Side-chain changes in a minibinder for a Bacillales glutaredoxin family protein

A small protein surface that mixes hydrocarbon with polar and charged groups poses a double problem. A binder has to cover the hydrocarbon closely while replacing the hydrogen bonds that any buried polar group once made with water. Here that surface is formed by the loops, helices and one strand of a glutaredoxin family protein from Bacillales, and the binder is an 89-residue helical miniprotein.

Target sequence: MENQKVEIYTTKTCPDCKAAKEFLSSHSISYIENDIEDDSKNMDNLIALTGKHIVPTIKFGDEVFIGFSINREKIESLLT

Starting binder: SLRILRRILLEVLKHVRHFLREGSIDEREVERVGNEFARWVLRNGADEEAMDIFLFFHYQLPMPHLVPRSDAEEIVRKAENQVKKVKNQ

Computed backbone of the complex, before any changes:
């Protein structure tokens, strides 16, 4: 239905990744966290998705955002 | 604002070239320059190439263990091209 999957690609020490997760949680958005240091498949999937070794990368259904804070306003607009 | 972008790109080049030579970064300075670049991009927008440089510098380079050498070399080329492009305008 309207309940689209949200996925985030992260590392443990990425400050913008922390900000992104706090944002999603504060909006009660369920998400799948794909830590690219925990599983090499997560890195492979990130590269397949964006072609870049960049975190955070956030997938909202078909929309992909590379970086959270630089895209915060665009992401907020999707939630309203 | 193009003069500001040119100065930012020259700092980006300095730090990416340092990474290519030394395999390490000055974390505080990379963060400072990345934040300045982020503010510039938010105020002015950026073409695709400038955006690629920004995303690498602000989000990838601060985790240097995740930076392939070839990615950094490509960013040097892109930043050099952007400096020339801005200077000629």
């Amino acid at each position: 239905m309207e309940n689209q999957k949200v996925e985030i690609y992260t590392t443990k020490t990425c400050p913008d990744c922390k900000a992104a997760k706090e944002f999603l949680s504060s909006h009660s958005i369920s998400y799948i966290e794909n830590d690219i240091e925990d599983d090499s498949k997560n890195m492979d999937n990130l590269i397949a998705l964006t072609g870049k070794h960049i975190v955070p990368t956030i997938k909202f259904g078909d929309e992909v955002f590379i970086g959270f804070s630089i895209n915060r306003e665009k992401i907020e607009s999707l939630l309203t | 604002s193009l003069r500001i972008l040119r100065r930012i790109l020259l700092e980006v080049l300095k730090h990416v070239r340092h990474f290519l030579r030394e395999g390490s970064i000055d974390e505080r300075e990379v963060e400072r320059v990345g934040n300045e670049f982020a503010r510039w991009v938010l105020r002015n927008g950026a073409d695709e190439e400038a955006m690629d440089i920004f995303l690498f510098f602000h989000y990838q380079l601060p985790m240097p263990h995740l930076v392939p050498r070839s990615d950094a070399e490509e960013i040097v080329r892109k930043a050099e091209n952007q400096v020339k492009k801005v200077k000629n305008q």

All structures, and all effects of changing the sequence, are computed rather than measured. Each candidate carries one binder mutation and is compared with the reference, the best design so far. The first reference is the starting binder, which has no reliably predicted position on the target.

1. If L42F goes ahead, the reference is predicted to remain the better binder. The mutation replaces a leucine in the binder's second helix with a larger, flat aromatic group. Neither design docks reliably, so contacts cannot explain the decline, and L42 stays.

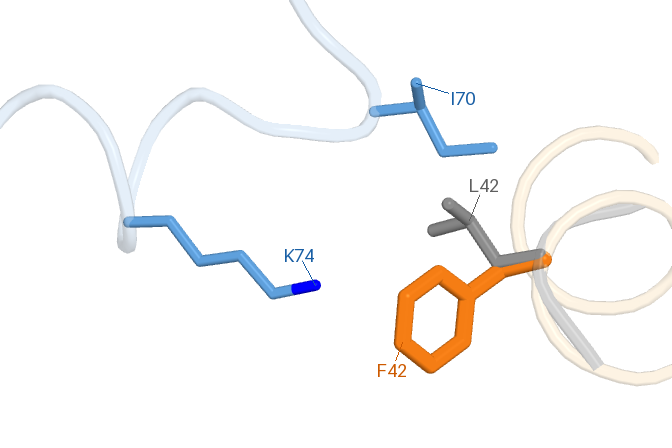
L42F near target I70 and K74, with the old binder laid onto the new pose, the old side chain in gray, the new one in orange and target residues in blue. The close-ups each come from a single predicted structure, whose polar contacts are dashed; only those that persist from model to model count as bonds in the text.

2. If Q60L is tested, it is expected to come out about level with the reference. A polar amide in the third helix gives way to a hydrocarbon of similar size. The binding position is uncertain with either residue, which leaves no contacts to compare. Q60 is retained.

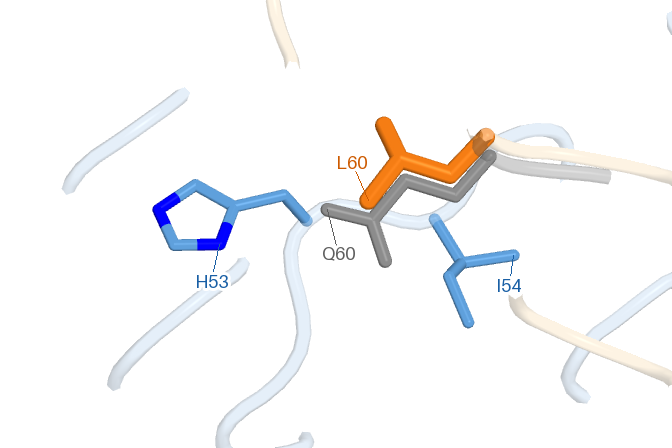
Q60L with target H53 and I54.

3. It would seem that Y59R leaves predicted affinity lower. Here an aromatic ring in the third helix is exchanged for a flexible, positively charged side chain. Again neither design settles on the target, so the cause is unresolved and the tyrosine stays.

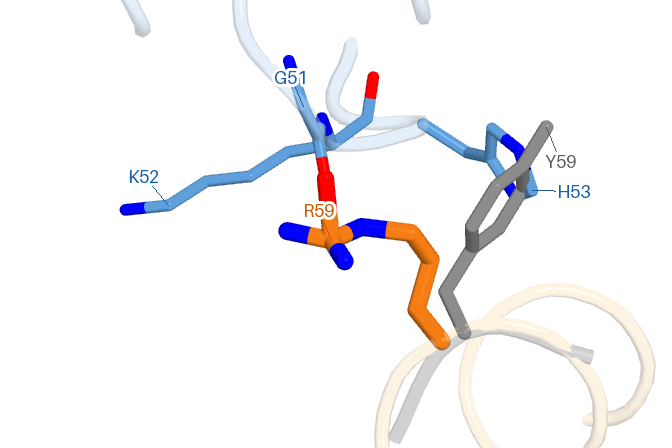
Y59R near target G51, K52 and H53, with the old binder laid onto the new pose.

4. If A38E goes ahead, the reference is predicted to be outperformed. With alanine at this second-helix position there is no dependable model of the complex. With glutamate the binder takes up a defined position, and E38 just grazes target S69 and I70. A carboxylate could suit the polar groups there, but so light a contact does not by itself explain the gain. This candidate becomes the reference.

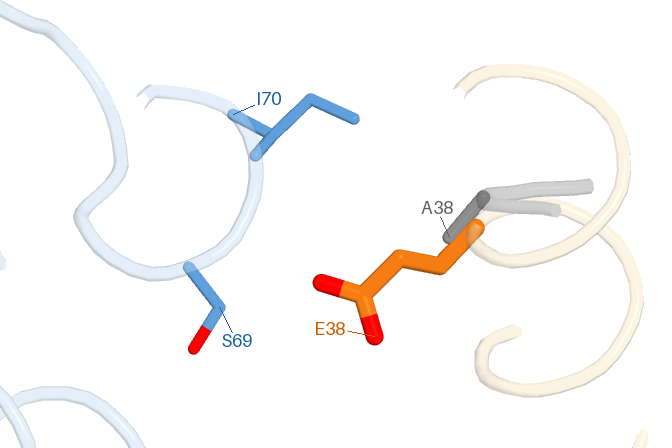
A38E with target S69 and I70.

5. If M63Q is tested, it should come out ahead of the reference in predicted binding. M63, in a binder loop, rests against target T11 and V55. Glutamine has a similar reach but ends in an amide, and it forms a hydrogen bond to T11. Bonds also appear elsewhere: binder E38 to target S69 and the backbone of I70, and binder Y59 to S69. The gain may therefore reflect better seating of the whole binder as well as the local bond. Q63 is carried forward.

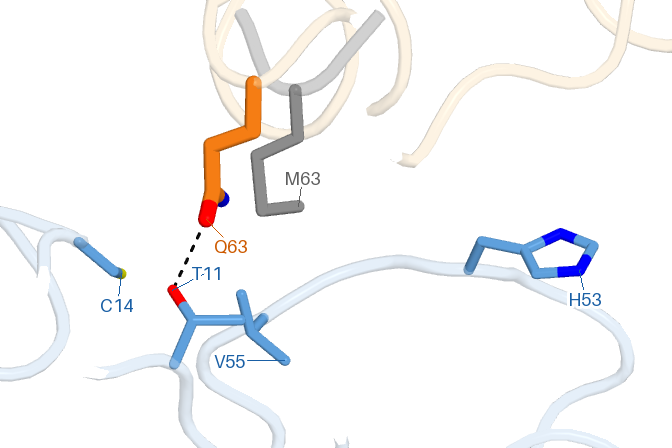
M63Q with target T11, C14, H53 and V55.

6. It would seem that L55I leaves predicted affinity far lower. L55, in the third helix, lies against I66 on a target strand, whereas the isoleucine candidate cannot be placed reliably. The two residues are isomers, but isoleucine branches next to the backbone and is less favorable in a helix. Shape probably matters here as well as hydrophobicity. The leucine is kept.

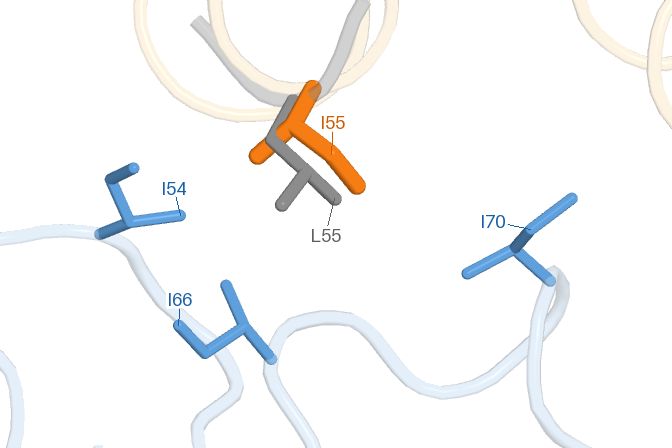
L55I with target I54, I66 and I70.

7. If H65Y goes ahead, the reference is predicted to be roughly matched. Binder loop residue H65 forms a hydrogen bond to target E37. Tyrosine also bonds to E37 and adds packing against it, but binder E38 and Y59 both lose their bonds to target S69. The local gain and the distant losses may cancel, and the reference keeps H65.

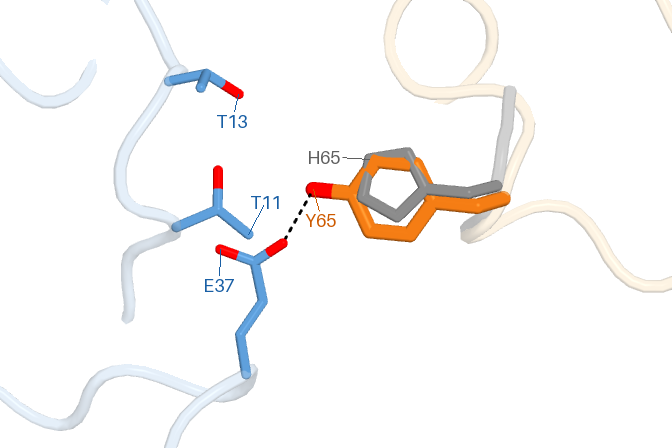
H65Y with target T11, T13 and E37.

8. If F54K is tested, it is expected to finish far behind the reference. The ring of F54, in the third helix, sits against target I70, and with lysine the binder no longer has a defined position. A slender chain with a charged tip is probably a poor substitute for a broad nonpolar face beside an isoleucine. The mutation is discarded.

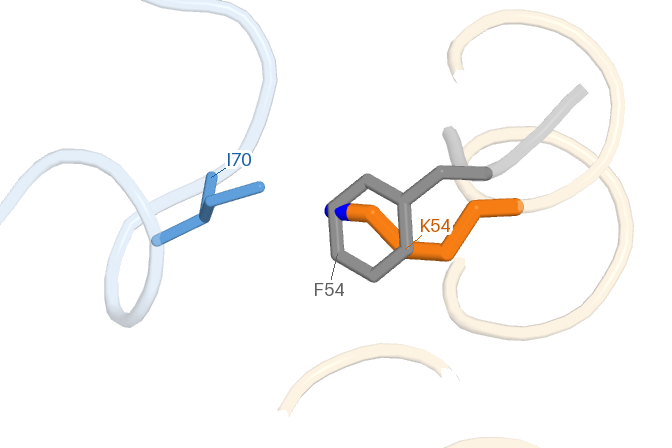
F54K with target I70.

9. It would seem that L42F, now made in the A38E/M63Q background, leaves predicted affinity much lower. In this reference, binder L42 contacts target I70; phenylalanine leaves the docking uncertain. The rigid ring may be too wide for the space between the second helix and the target. The mutation has now fared worse in two backgrounds, and L42 remains.

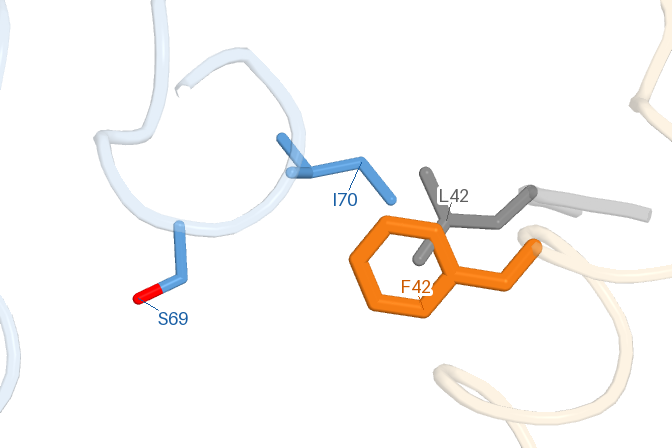
L42F with target S69 and I70.

10. If E38D goes ahead, the reference is predicted to be by far the better binder. Binder E38 forms hydrogen bonds to target S69 and the backbone of I70, while the aspartate candidate has no dependable docking. Aspartate keeps the charge but is one methylene shorter, and it is also a poorer helix former. Together with the earlier alanine, this suggests that the carboxylate needs glutamate's reach to be useful. E38 is retained.

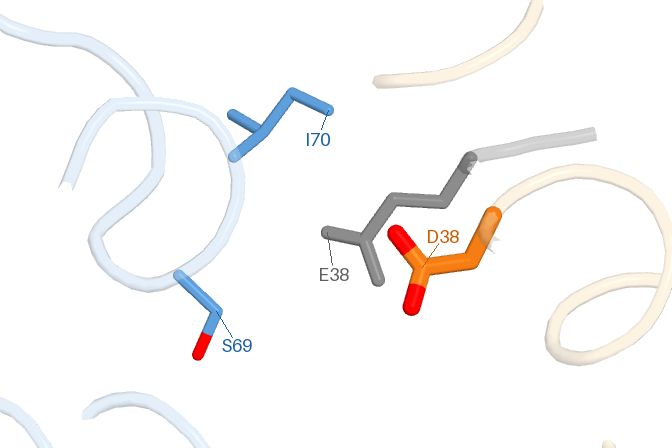
E38D with target S69 and I70.

11. If L42K is tested, it is expected to come out ahead of the reference. Like leucine, lysine lies against target I70, but it adds a hydrogen bond to the backbone of S69 and a salt bridge with E73. Binder E38 also gains packing against S69. Lysine seems suited to this boundary between nonpolar and polar surface: its methylenes cover the isoleucine, and its flexibility, which phenylalanine lacks, lets the amino group reach partners beyond. K42 joins the reference.

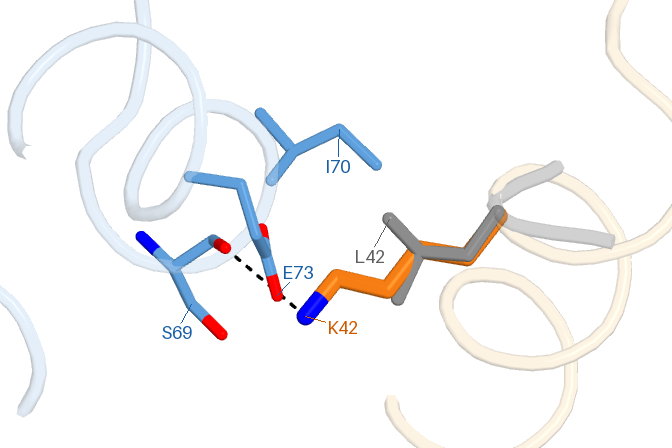
L42K with target S69, I70 and E73.

12. It would seem that F54W leaves predicted affinity far lower. Tryptophan preserves the aromatic character of binder F54, which contacts target I70, yet the complex can no longer be modelled with confidence. The double ring may crowd the target or the binder's own helices. Since lysine also fares badly, the position appears to require both a nonpolar surface and a particular size. F54 stays.

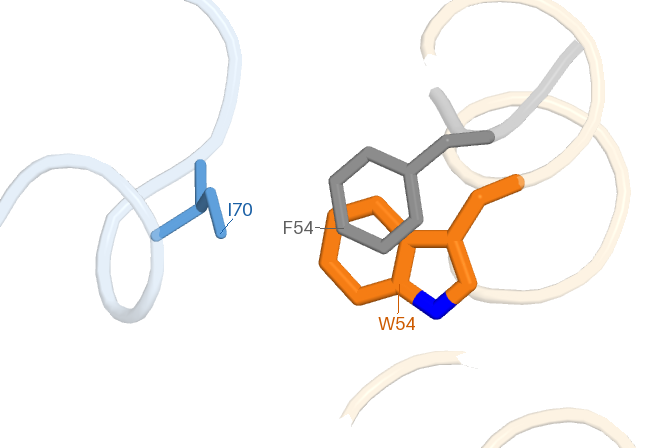
F54W with target I70.

13. If Q60P goes ahead, the reference is predicted to bind much better than the candidate. Binder Q60 now rests against target H53, and with proline the binder has no settled position. Proline lacks a backbone NH and restricts the chain, so it may distort the third helix immediately beside Y59. Leucine's neutral result is compatible with a backbone effect, although it comes from a design that did not dock reliably. Q60 is kept.

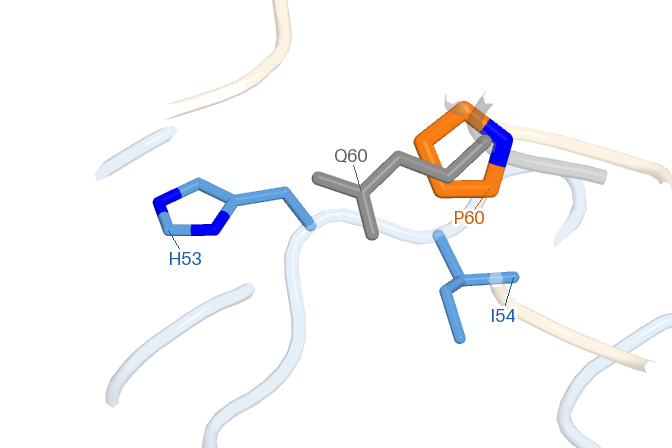
Q60P with target H53 and I54.

14. If Y59H is tested, it should fall far behind the reference in predicted binding. Binder Y59 packs against target D16, I54, G67 and I70 and forms a hydrogen bond to the backbone of I70. Histidine keeps only the D16 contact. In addition, binder E38 loses its packing against S69, and K42 loses its salt bridge with E73. The smaller ring probably cannot span the site, which lets neighboring contacts slip. Arginine's earlier decline would also fit a need for tyrosine's shape, and Y59 remains.

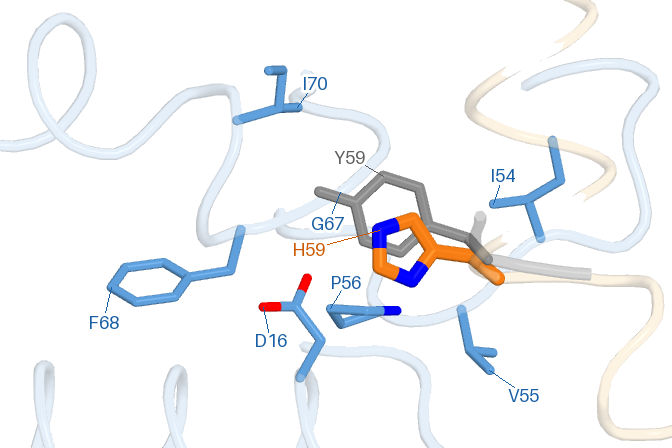
Y59H with target D16, I54, V55, P56, G67, F68 and I70.

15. It would seem that V41I leaves predicted affinity higher. Both residues contact target I70 from the binder's second helix, so there is no new partner to account for the gain. Isoleucine retains valine's branch near the backbone and adds one carbon, which plausibly fills the space beside I70 more completely. I41 is carried forward.

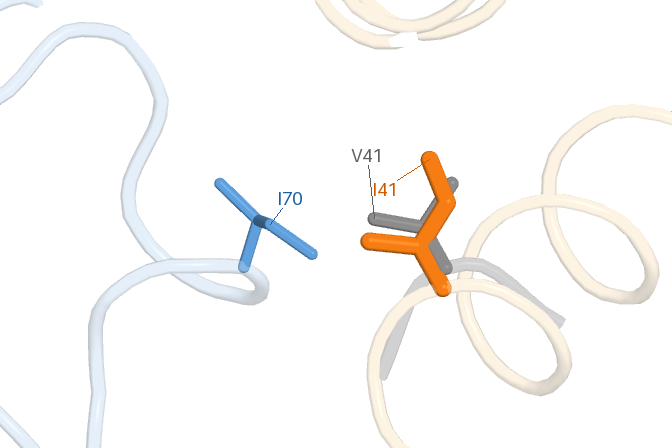
V41I with target I70.

16. If I41T goes ahead, the reference is predicted to be much the better binder. Threonine still touches target I70, so the mere presence of a contact does not explain the result. It is about the size of valine, with a hydroxyl in place of one methyl, and that hydroxyl gains no bond to the target. All three residues tried here are consistent with a preference for more hydrocarbon beside I70. The mutation is discarded.

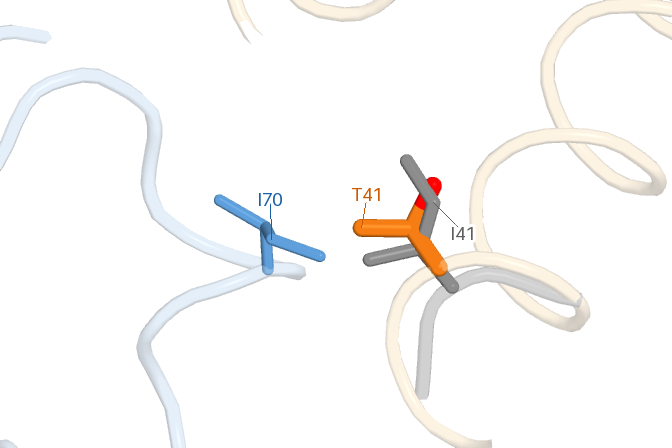
I41T with target I70.

The best design overall is A38E/V41I/L42K/M63Q. It is predicted to bind far better than the starting binder, and its interface is modelled with confidence.

Final binder: SLRILRRILLEVLKHVRHFLREGSIDEREVERVGNEFERWIKRNGADEEAMDIFLFFHYQLPQPHLVPRSDAEEIVRKAENQVKKVKNQ

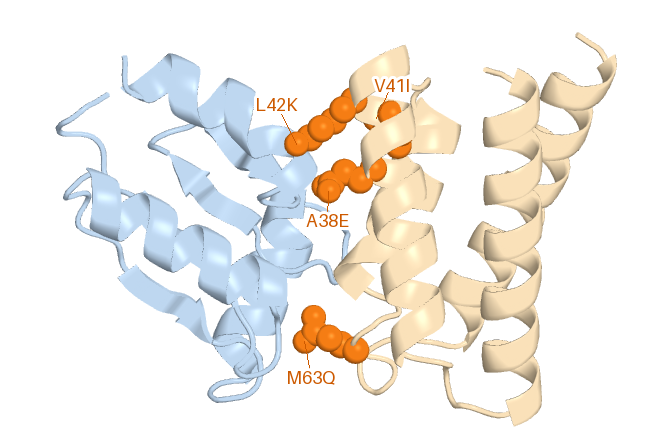
The whole final complex, with the target in pale blue, the binder in pale orange and the side chains that differ from the start as orange spheres.

The predictions favor a binder that surrounds target I70 with closely fitted hydrocarbon and satisfies the polar groups beside it. Binder I41 and F54 supply the nonpolar cover, while L55 meets target I66. Y59 spans target D16, I54, G67 and I70 and bonds to S69 and the I70 backbone. Position 38 favors a carboxylate long enough to reach those same two polar partners, and position 42 a flexible cation that can lie along I70 and pair with E73.

Farther out, the predictions favor an amide at binder position 63 for target T11, and accept histidine or tyrosine at 65 for target E37. Binder Q60, P68 and D71 meet target H53, D52 pairs with target K52, and L66 contacts target I36, although of these only Q60 is probed by mutation. The changes to avoid are a shorter acid at 38, a small polar residue at 41, phenylalanine at 42, lysine or tryptophan at 54, isoleucine at 55, histidine or arginine at 59, and proline at 60. Around I70 and I66, even chemically similar substitutions can carry a large predicted cost when they alter length or shape.